Scientist: What surface does this antibody Fv cover on TsaE, the tRNA threonylcarbamoyladenosine biosynthesis protein from Eubacteriales? Here are the sequences.

Target: MKREIVSHCAADTEKAAFEFGKTLKAGDAVLYEGDLGAGKTTFTKGLARALGVDDVVTSPTFALVNEYSGKIPLFHFDLYRIETFDDLYAIGFFDYLERGGIIAAEWSENIPALFEELNDGNRAVYSVRIEKTGDNDRKILISSEEYL

Starting design: VH: DVQLQESGPSLVKPSQTLSLTCSVTGDTSFLNYWSWIRKFPGNRLEYMGYVYNSGKTYYNPSLKSRISITRDTSKNQYYLDLNSVTTEDTATYYCANGVFRYWGQGTLVTVSA VL: DIVLTQSPATLSVTPGNSVSLSCRASQSIYTLLHWYQQKSHESPRLLIKAATRLFSGIPSRFSGSGSGTDFTLSINSVETEDFGMYFCQQTANLPYTFGGGTKLEIK

The predicted pose of the binder on its target:
């Protein structure tokens, strides 16, 4: 599956994320790519609304993970300081995965093999690539690969 | 169906830069990062490094400042530069994607005076 | 770097018999070990992903087991097309590393 969305403001990004979030099922994972300030947390705000989260969504940079209650729980990770699978186990990443909410992970590029590890036939794994194309302009690429 | 193909010189002189191109065709929308791997005579495989579509790179410390991996996502091309080569860099070079479902055919590069 | 040690270096087998190939890691790599086959003049071919997951299109006579530091690739009833080199590879830590290989040859 592959979708490309052009966004001209934060509201566009949130709306795209909301529509995408309505298609997610419990256990699914969303792995972000993109630089600081590209819009990953803004996208996550739209996801949270689709999942019925009422809380204010903020960057998990200091907490490493923010947990939100909703119709489907949302576990929002910042993997910026995570370099190995040992690091992932130390923060309990796989314990959250087993709880069956939606994983949303920023800086997934730090663990390149994470996509393949999560794509095990038990869940959908999405790559969300947000590219800055202007001051307020973004290109959002949402893709997934069938489990093989 | 994704296909990768390496291209570049088959013979390079010592102290020169080895430059290779990985050309990719097919639907790559789900493919996040691109790797270079080499196989030495005697069947030893070495992971050289990667470039993410975002431009983020990793280089094997054994290659340190000699290696550069870059990309042109508009052309679906990924590039390897290896500086200051010696005969010990003689190997078959592969580009590959991810946890290495897709591999190029490989290209033998001989470093010889 | 994580060292992967494959044994035996060479394994001679009569077609129809079953074999097991060993890969041992110098530290725990969880299940993040992958098995490849490489025949002469070909690219590596992924057989087993993440220790046990048979890759699409690979015959069911291939199977993988293990976790932590000890891993096994098993081939039930070896066929003539199975002869060639077999490599293990880890993706737990960068740089990714490969084992030295096991050559499977006709007895």
């Amino acid at each position: 599956m592959k979708r490309e969305i052009v966004s001209h403001c934060a509201a566009d990004t949130e709306k795209a994320a909301f529509e995408f979030g309505k298609t997610l099922k419990a256990g699914d994972a969303v792995l972000y790519e993109g630089d600081l300030g590209a819009g990953k947390t803004t996208f996550t705000k739209g996801l949270a609304r689709a999942l019925g989260v009422d809380d204010v969504v903020t960057s998990p940079t200091f907490a490493l993970v923010n947990e939100y209650s909703g119709k489907i729980p949302l576990f929002h990770f910042d993997l910026y300081r995570i370099e190995t699978f040992d690091d992932l186990y130390a923060i309990g990443f796989f314990d959250y995965l087993e709880r069956g909410g939606i994983i949303a992970a920023e800086w997934s590029e730090n663990i390149p093999a994470l996509f393949e590890e999560l794509n095990d036939g038990n869940r959908a794994v999405y790559s969300v690539r947000i590219e800055k194309t202007g001051d307020n302009d973004r290109k959002i690429l949402i893709s997934s690969e069938e489990y093989l | 169906d994704v296909q990768l193909q390496e291209s570049g010189p088959s013979l390079v002189k010592p102290s020169q830069t080895l430059s290779l191109t990985c050309s990719v065709t097919g639907d790559t929308s789900f493919l996040n990062y691109w790797s270079w791997i080499r196989k030495f005579p005697g069947n030893r495989l070495e992971y050289m490094g990667y470039v993410y579509n975002s431009g983020k790179t990793y280089y094997n410390p054994s290659l340190k400042s000699r290696i550069s991996i870059t990309r042109d996502t508009s052309k679906n091309q990924y590039y390897l530069d290896l500086n200051s080569v010696t005969t010990e860099d003689t190997a078959t070079y592969y580009c590959a994607n991810g946890v290495f479902r897709y591999w190029g055919q490989g290209t033998l590069v001989t470093v010889s005076a | 770097d994580i060292v992967l040690t494959q044994s035996p270096a060479t394994l001679s087998v009569t077609p129809g018999n079953s074999v097991s190939l060993s890969c041992r890691a110098s530290q725990s790599i969880y299940t993040l070990l992958h098995w490849y086959q490489q025949k002469s003049h070909e690219s590596p071919r992924l057989l087993i992903k993440a220790a046990t997951r048979l890759f699409s299109g690979i015959p069911s006579r291939f199977s993988g087991s293990g976790s932590g530091t000890d891993f096994t690739l098993s081939i039930n009833s070896v066929e003539t097309e199975d002869f060639g080199m077999y490599f293990c590879q880890q993706t737990a830590n960068l740089p990714y590393t490969f084992g030295g290989g096991t050559k499977l040859e006709i007895k």

Colleague: It covers glutamate-rich helices with exposed hydrophobic side chains, neighbouring strands and the C-terminal tail. Numbering runs sequentially along each chain. Every structure and outcome here is a model's prediction, unverified by measurement.

Scientist: What does the opening round, light-chain S56→G with N93→T, do to the parent sequence, the best design so far?

Colleague: It is predicted to be very harmful. S56 in CDR-L2 rests against target L148, and N93 in CDR-L3 against target T84. The variant has no reliable placement, and either edit could be responsible.

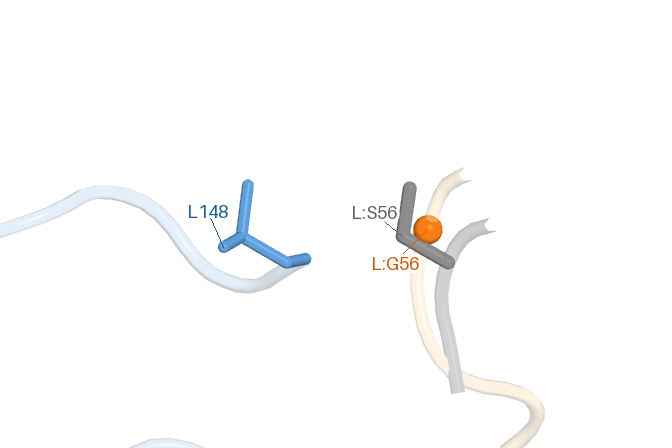
Light-chain S56→G near target L148, with the old side chain gray, the new one orange and target residues blue. Dashes in these pictures mark polar contacts in a single prediction; the text follows the consensus of the predictions, so the two can differ.

Scientist: And heavy-chain F30→R, in CDR-H1?

Colleague: The modelled interface deteriorates sharply. The parent's ring lies against target S144 and E145, while the variant cannot be docked with confidence. Despite the nearby acid, arginine seems a poor substitute for a nonpolar surface.

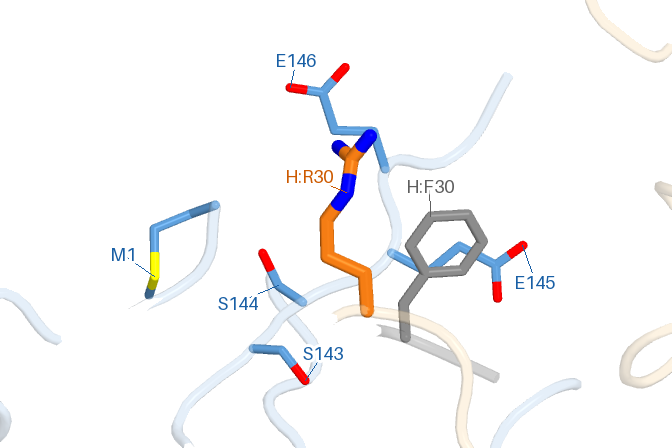
Heavy-chain F30→R beside target S143, S144 and E145.

Scientist: What about light-chain Y30→I, in CDR-L1?

Colleague: It is predicted to bind far worse. Tyrosine nestles against target F85, D86 and Y89 and hydrogen-bonds to D86. Isoleucine lacks both ring and hydroxyl, which may be why no dependable binding arrangement emerges.

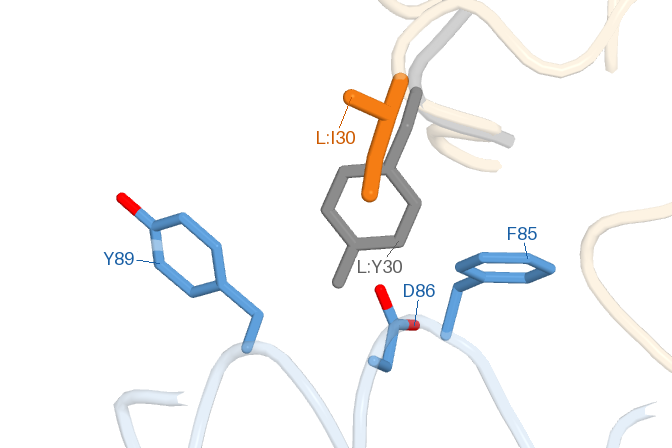
Light-chain Y30→I beside target F85, D86 and Y89.

Scientist: Heavy-chain S54→E with light-chain S56→T?

Colleague: The pair is predicted to be harmless, without gain, so the parent stays. In CDR-H2, S54 grazes target E109, whereas glutamate makes no lasting contact. T56 keeps target L148 and hydrogen-bonds to its backbone. Heavy-chain Y33 gains a backbone bond to target E109, while heavy-chain Y52 leaves P112.

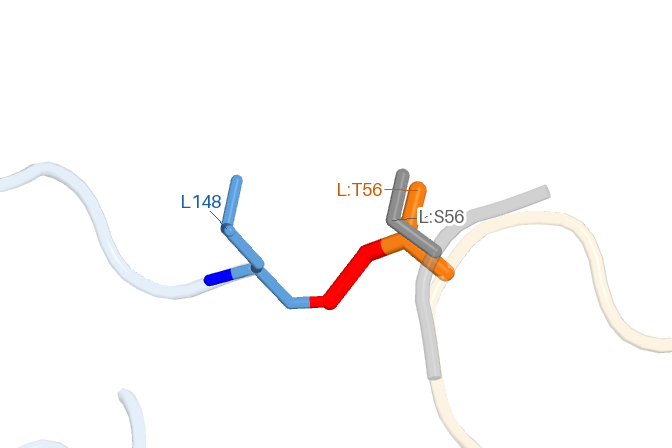
Light-chain S56→T beside target L148.

Scientist: Heavy-chain Y52→K with light-chain T31→N?

Colleague: The predicted effect is negative. Y52 in CDR-H2 spans target E33, E109 and P112, but lysine keeps only E109, and heavy-chain K56 loses its hydrogen bond to target N110. Either residue at light-chain 31 just brushes target E117, so I suspect the lost ring.

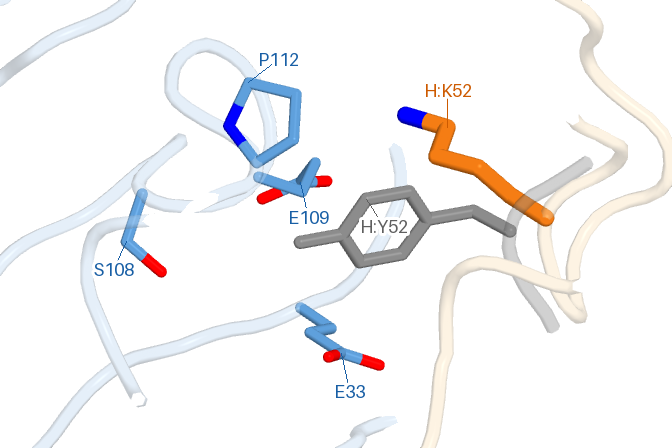
Heavy-chain Y52→K near target E33, E109 and P112.

Scientist: Light-chain L32→V with K49→R?

Colleague: The modelled interface improves, and this becomes the parent sequence. In CDR-L1, the smaller valine keeps target F85 but releases E117. At framework position 49, lysine's salt bridge with target E116 gives way to arginine's hydrogen bonds with the E116 and N119 backbone. Light-chain R53 shifts its backbone bond from target E116 to E117. Arginine's multiple donors may suit this stretch, though neither edit is isolated.

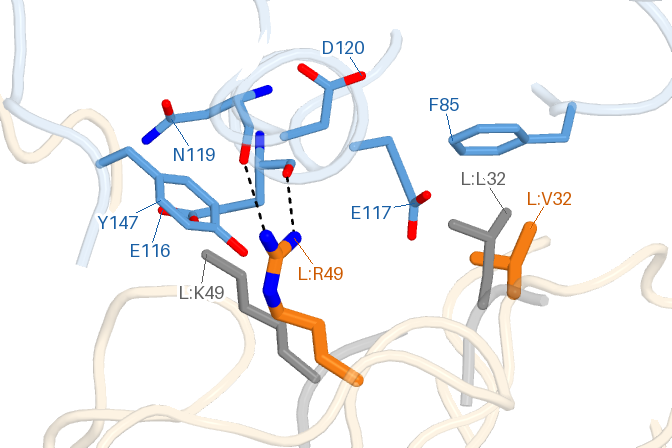
Light-chain K49→R and L32→V near target F85, E116, E117 and N119.

Scientist: How does light-chain Y30→F fare?

Colleague: It is predicted to bind much worse. The ring still meets target F85, D86 and Y89, but the hydrogen bond to D86 disappears, as does a salt bridge between heavy-chain R101 and target E116. Only a hydroxyl is removed, suggesting that the ring needs this polar anchor.

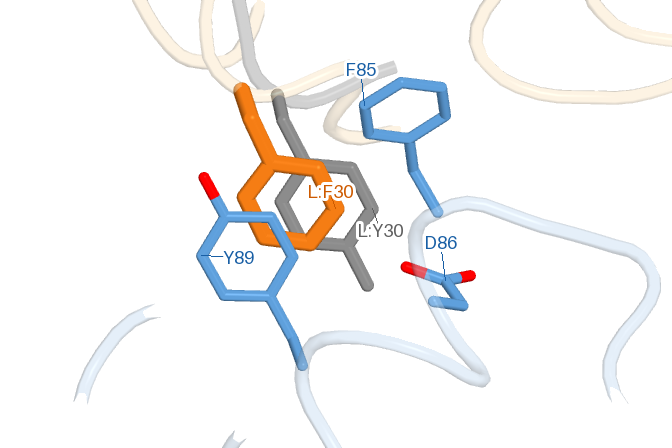
Light-chain Y30→F beside target F85, D86 and Y89.

Scientist: Heavy-chain F30→M with Y52→L?

Colleague: Together they are predicted to be harmful. Methionine reaches target F115, S143 and S144 as well as E145, but leucine loses target E33 and P112. Heavy-chain S29 also drops its backbone hydrogen bond with target S143. The wider reach apparently fails to compensate.

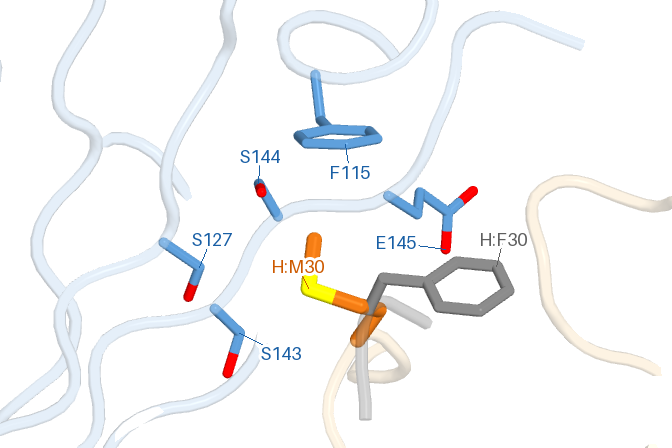
Heavy-chain F30→M near target F115, S143, S144 and E145.

Scientist: Heavy-chain Y52→H with light-chain S56→E?

Colleague: The modelled interface deteriorates. The smaller histidine retains only target E109, and glutamate leaves target L148. Heavy-chain N32 gains hydrogen bonds to target E33 and R129, but neighbouring S29 and F30 lose their hold on the target's strand edge.

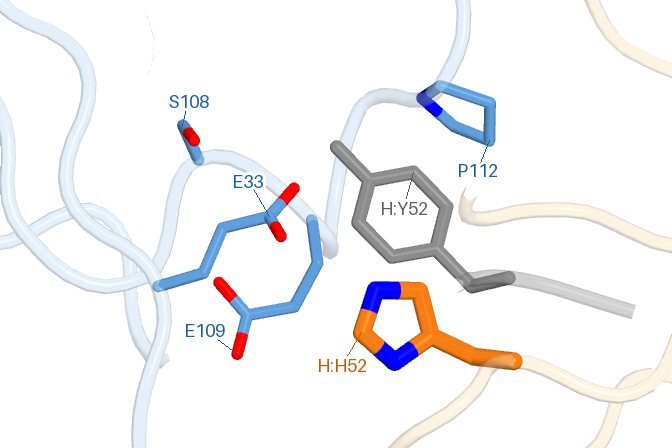
Heavy-chain Y52→H near target E33, E109 and P112.

Scientist: Heavy-chain N32→R with V99→S?

Colleague: The predicted effect is positive, and both edits carry forward. In CDR-H1, asparagine only skims the target, whereas arginine forms salt bridges with E33 and E116 and leans on F115. In CDR-H3, serine keeps target E116 but gives up A113, and heavy-chain R101 loses its salt bridges. A long cation between acids plausibly helps, though serine may contribute too.

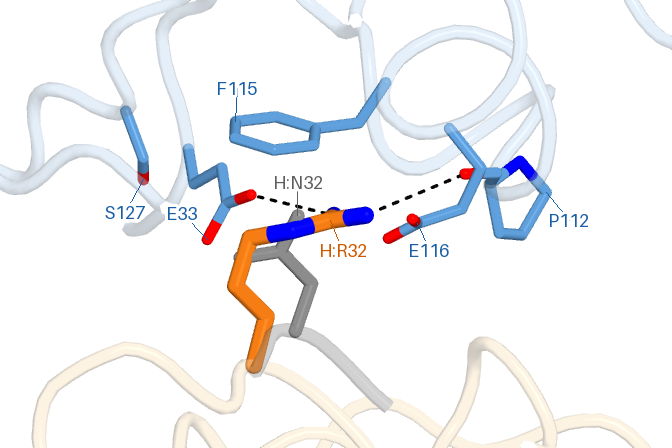
Heavy-chain N32→R among target E33, F115 and E116.

Scientist: Light-chain T31→D, in CDR-L1?

Colleague: It is predicted to be helpful and joins the parent sequence. Threonine makes no persistent contact, and aspartate sits near target E117, a like charge, which doesn't explain the gain. The benefit may be indirect: heavy-chain R101 regains its salt bridge with target E145, and light-chain R53 its bond to the E116 backbone.

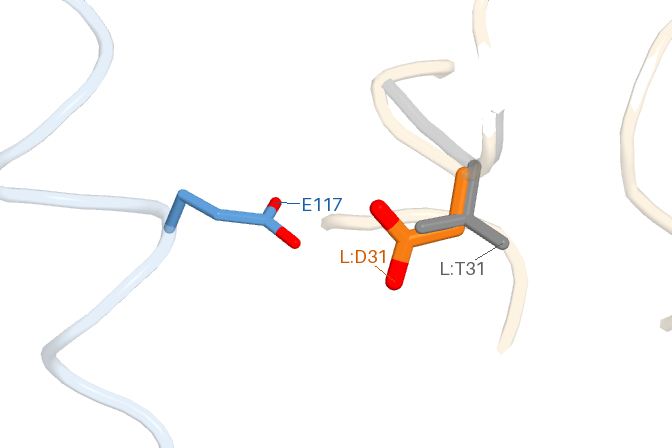
Light-chain T31→D near target E117.

Scientist: Heavy-chain F30→R with Y52→R?

Colleague: The predicted effect is strongly negative. The rings that meet target E145, E109 and P112 are gone, and the complex has no trustworthy geometry. F30→R is damaging alone in the starting design, so it could suffice here.

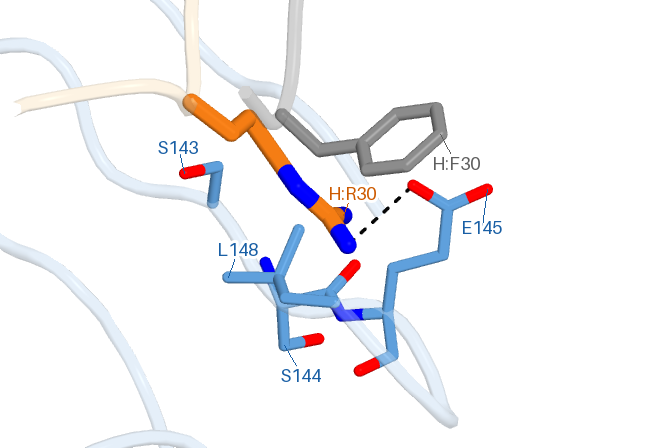
Heavy-chain F30→R near target S144, E145 and L148.

Scientist: Heavy-chain R101→N with light-chain S56→G?

Colleague: They are predicted to be harmless, and the parent stays. In CDR-H3, asparagine gives up arginine's salt bridge with target E145 and its contact with L148. Glycine keeps a backbone-to-backbone hydrogen bond with target L148, which needs no side chain. That casts suspicion on light-chain N93→T in the opening round, although the parent differs.

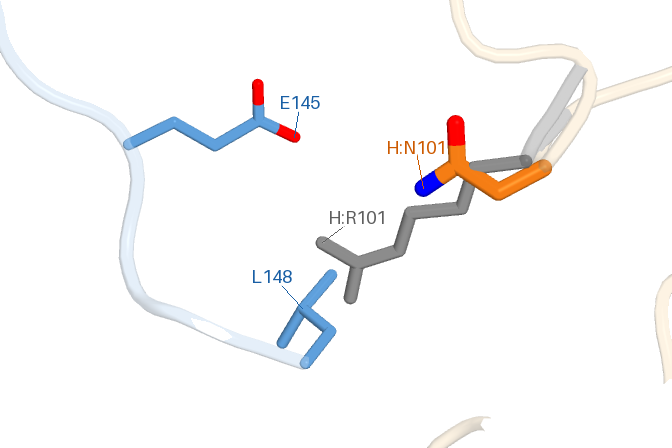
Heavy-chain R101→N near target E145 and L148.

Scientist: Light-chain R49→H?

Colleague: It is predicted to bind worse. Arginine now lies along target E116, while histidine only grazes Y147 and L148. Being shorter and mostly uncharged, it probably suits this acidic stretch less well.

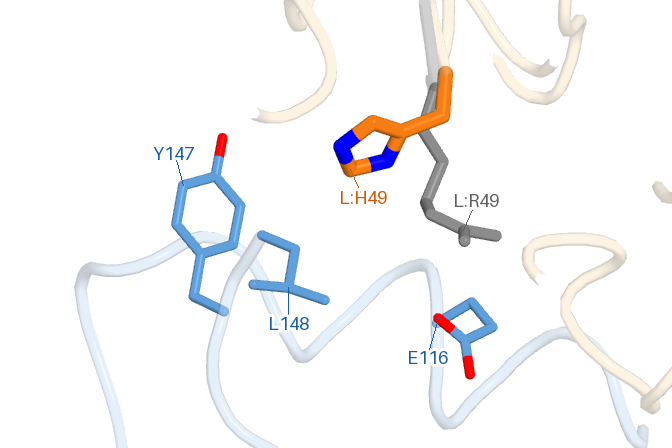
Light-chain R49→H near target E116, Y147 and L148.

Scientist: Heavy-chain Y52→G with light-chain Y30→W?

Colleague: The pair is predicted to be harmful. Glycine abandons target E109 and P112. Tryptophan still hydrogen-bonds to target D86 and meets Y89, but loses F85. Either loss of packing could account for the outcome.

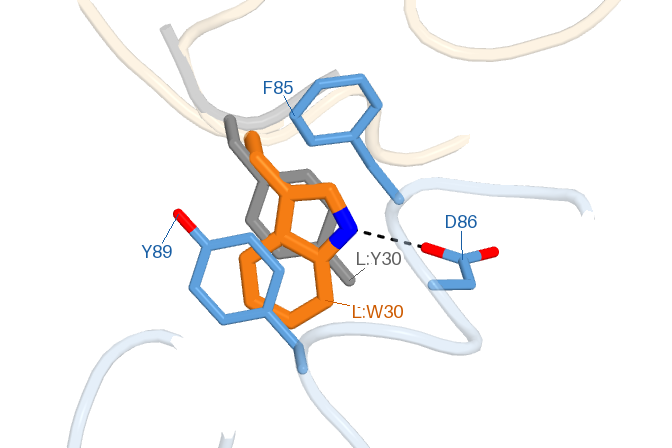
Light-chain Y30→W beside target F85, D86 and Y89.

Scientist: Light-chain R53→A with A92→E?

Colleague: The modelled interface deteriorates severely. R53 in CDR-L2 bonds to the backbone of target E116 and E117, forms a salt bridge with E117 and touches D120. A92 in CDR-L3 sits against target F85, backbone bonded to backbone. The variant's placement is uncertain, and either removing the cation or adding an acid near target D86 could be why.

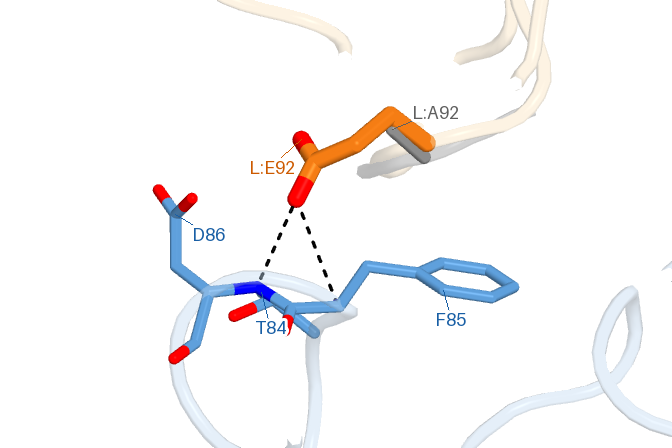
Light-chain A92→E near target T84, F85 and D86.

Scientist: Heavy-chain R101→K?

Colleague: The predicted effect is neutral, so the parent stays. Lysine loses target L148 and scarcely reaches E145. As with asparagine, that salt bridge looks dispensable.

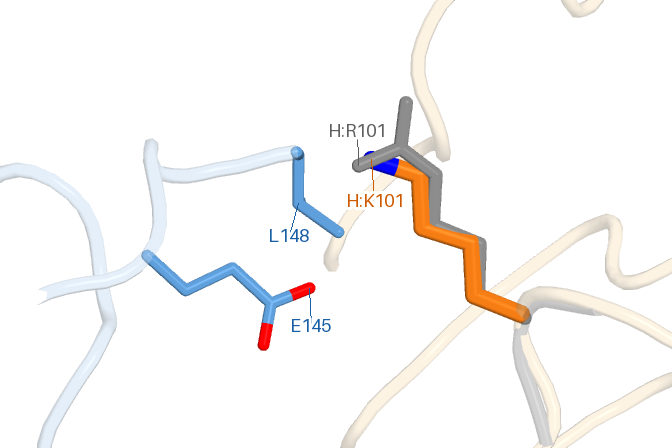
Heavy-chain R101→K near target E145 and L148.

Scientist: Which design is best overall?

Colleague: The one with heavy-chain N32→R and V99→S and light-chain T31→D, L32→V and K49→R. It is predicted to bind far better than the start, with a confidently modelled interface.

Final design: VH: DVQLQESGPSLVKPSQTLSLTCSVTGDTSFLRYWSWIRKFPGNRLEYMGYVYNSGKTYYNPSLKSRISITRDTSKNQYYLDLNSVTTEDTATYYCANGSFRYWGQGTLVTVSA VL: DIVLTQSPATLSVTPGNSVSLSCRASQSIYDVLHWYQQKSHESPRLLIRAATRLFSGIPSRFSGSGSGTDFTLSINSVETEDFGMYFCQQTANLPYTFGGGTKLEIK

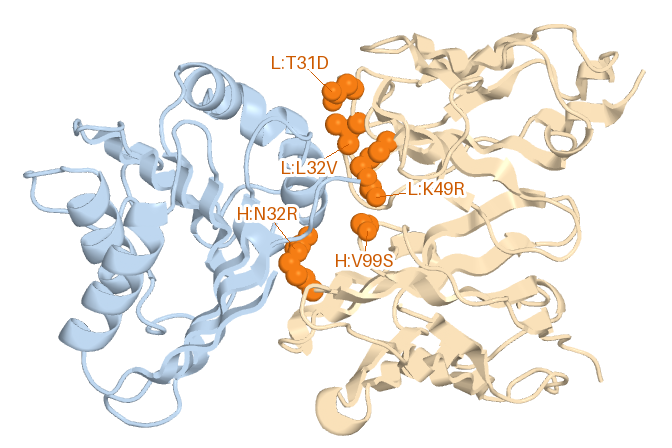
The final complex, with the target pale blue, the binder pale orange and side chains that differ from the start as orange spheres.

Scientist: So what does this target want?

Colleague: The predictions favor long cations facing the target's acidic patch of E33, E116 and E117, namely arginines at heavy-chain 32 and light-chain 49 and 53. They also favor tyrosine at light-chain 30, with its ring against target F85 and Y89 and its hydroxyl on D86. Phenylalanine at heavy-chain 30 suits target E145, and tyrosine at heavy-chain 52 suits E109 and P112, although its replacements all come paired with other edits.

The favored design has small residues at heavy-chain 99 and light-chain 32 and 92, while heavy-chain 101 and light-chain 56 tolerate some change. The predictions argue against isoleucine or phenylalanine at light-chain 30, histidine at light-chain 49 and trading the aromatic rings for cations. Charge alone is an incomplete guide, since aspartate at light-chain 31 is favored even beside target E117.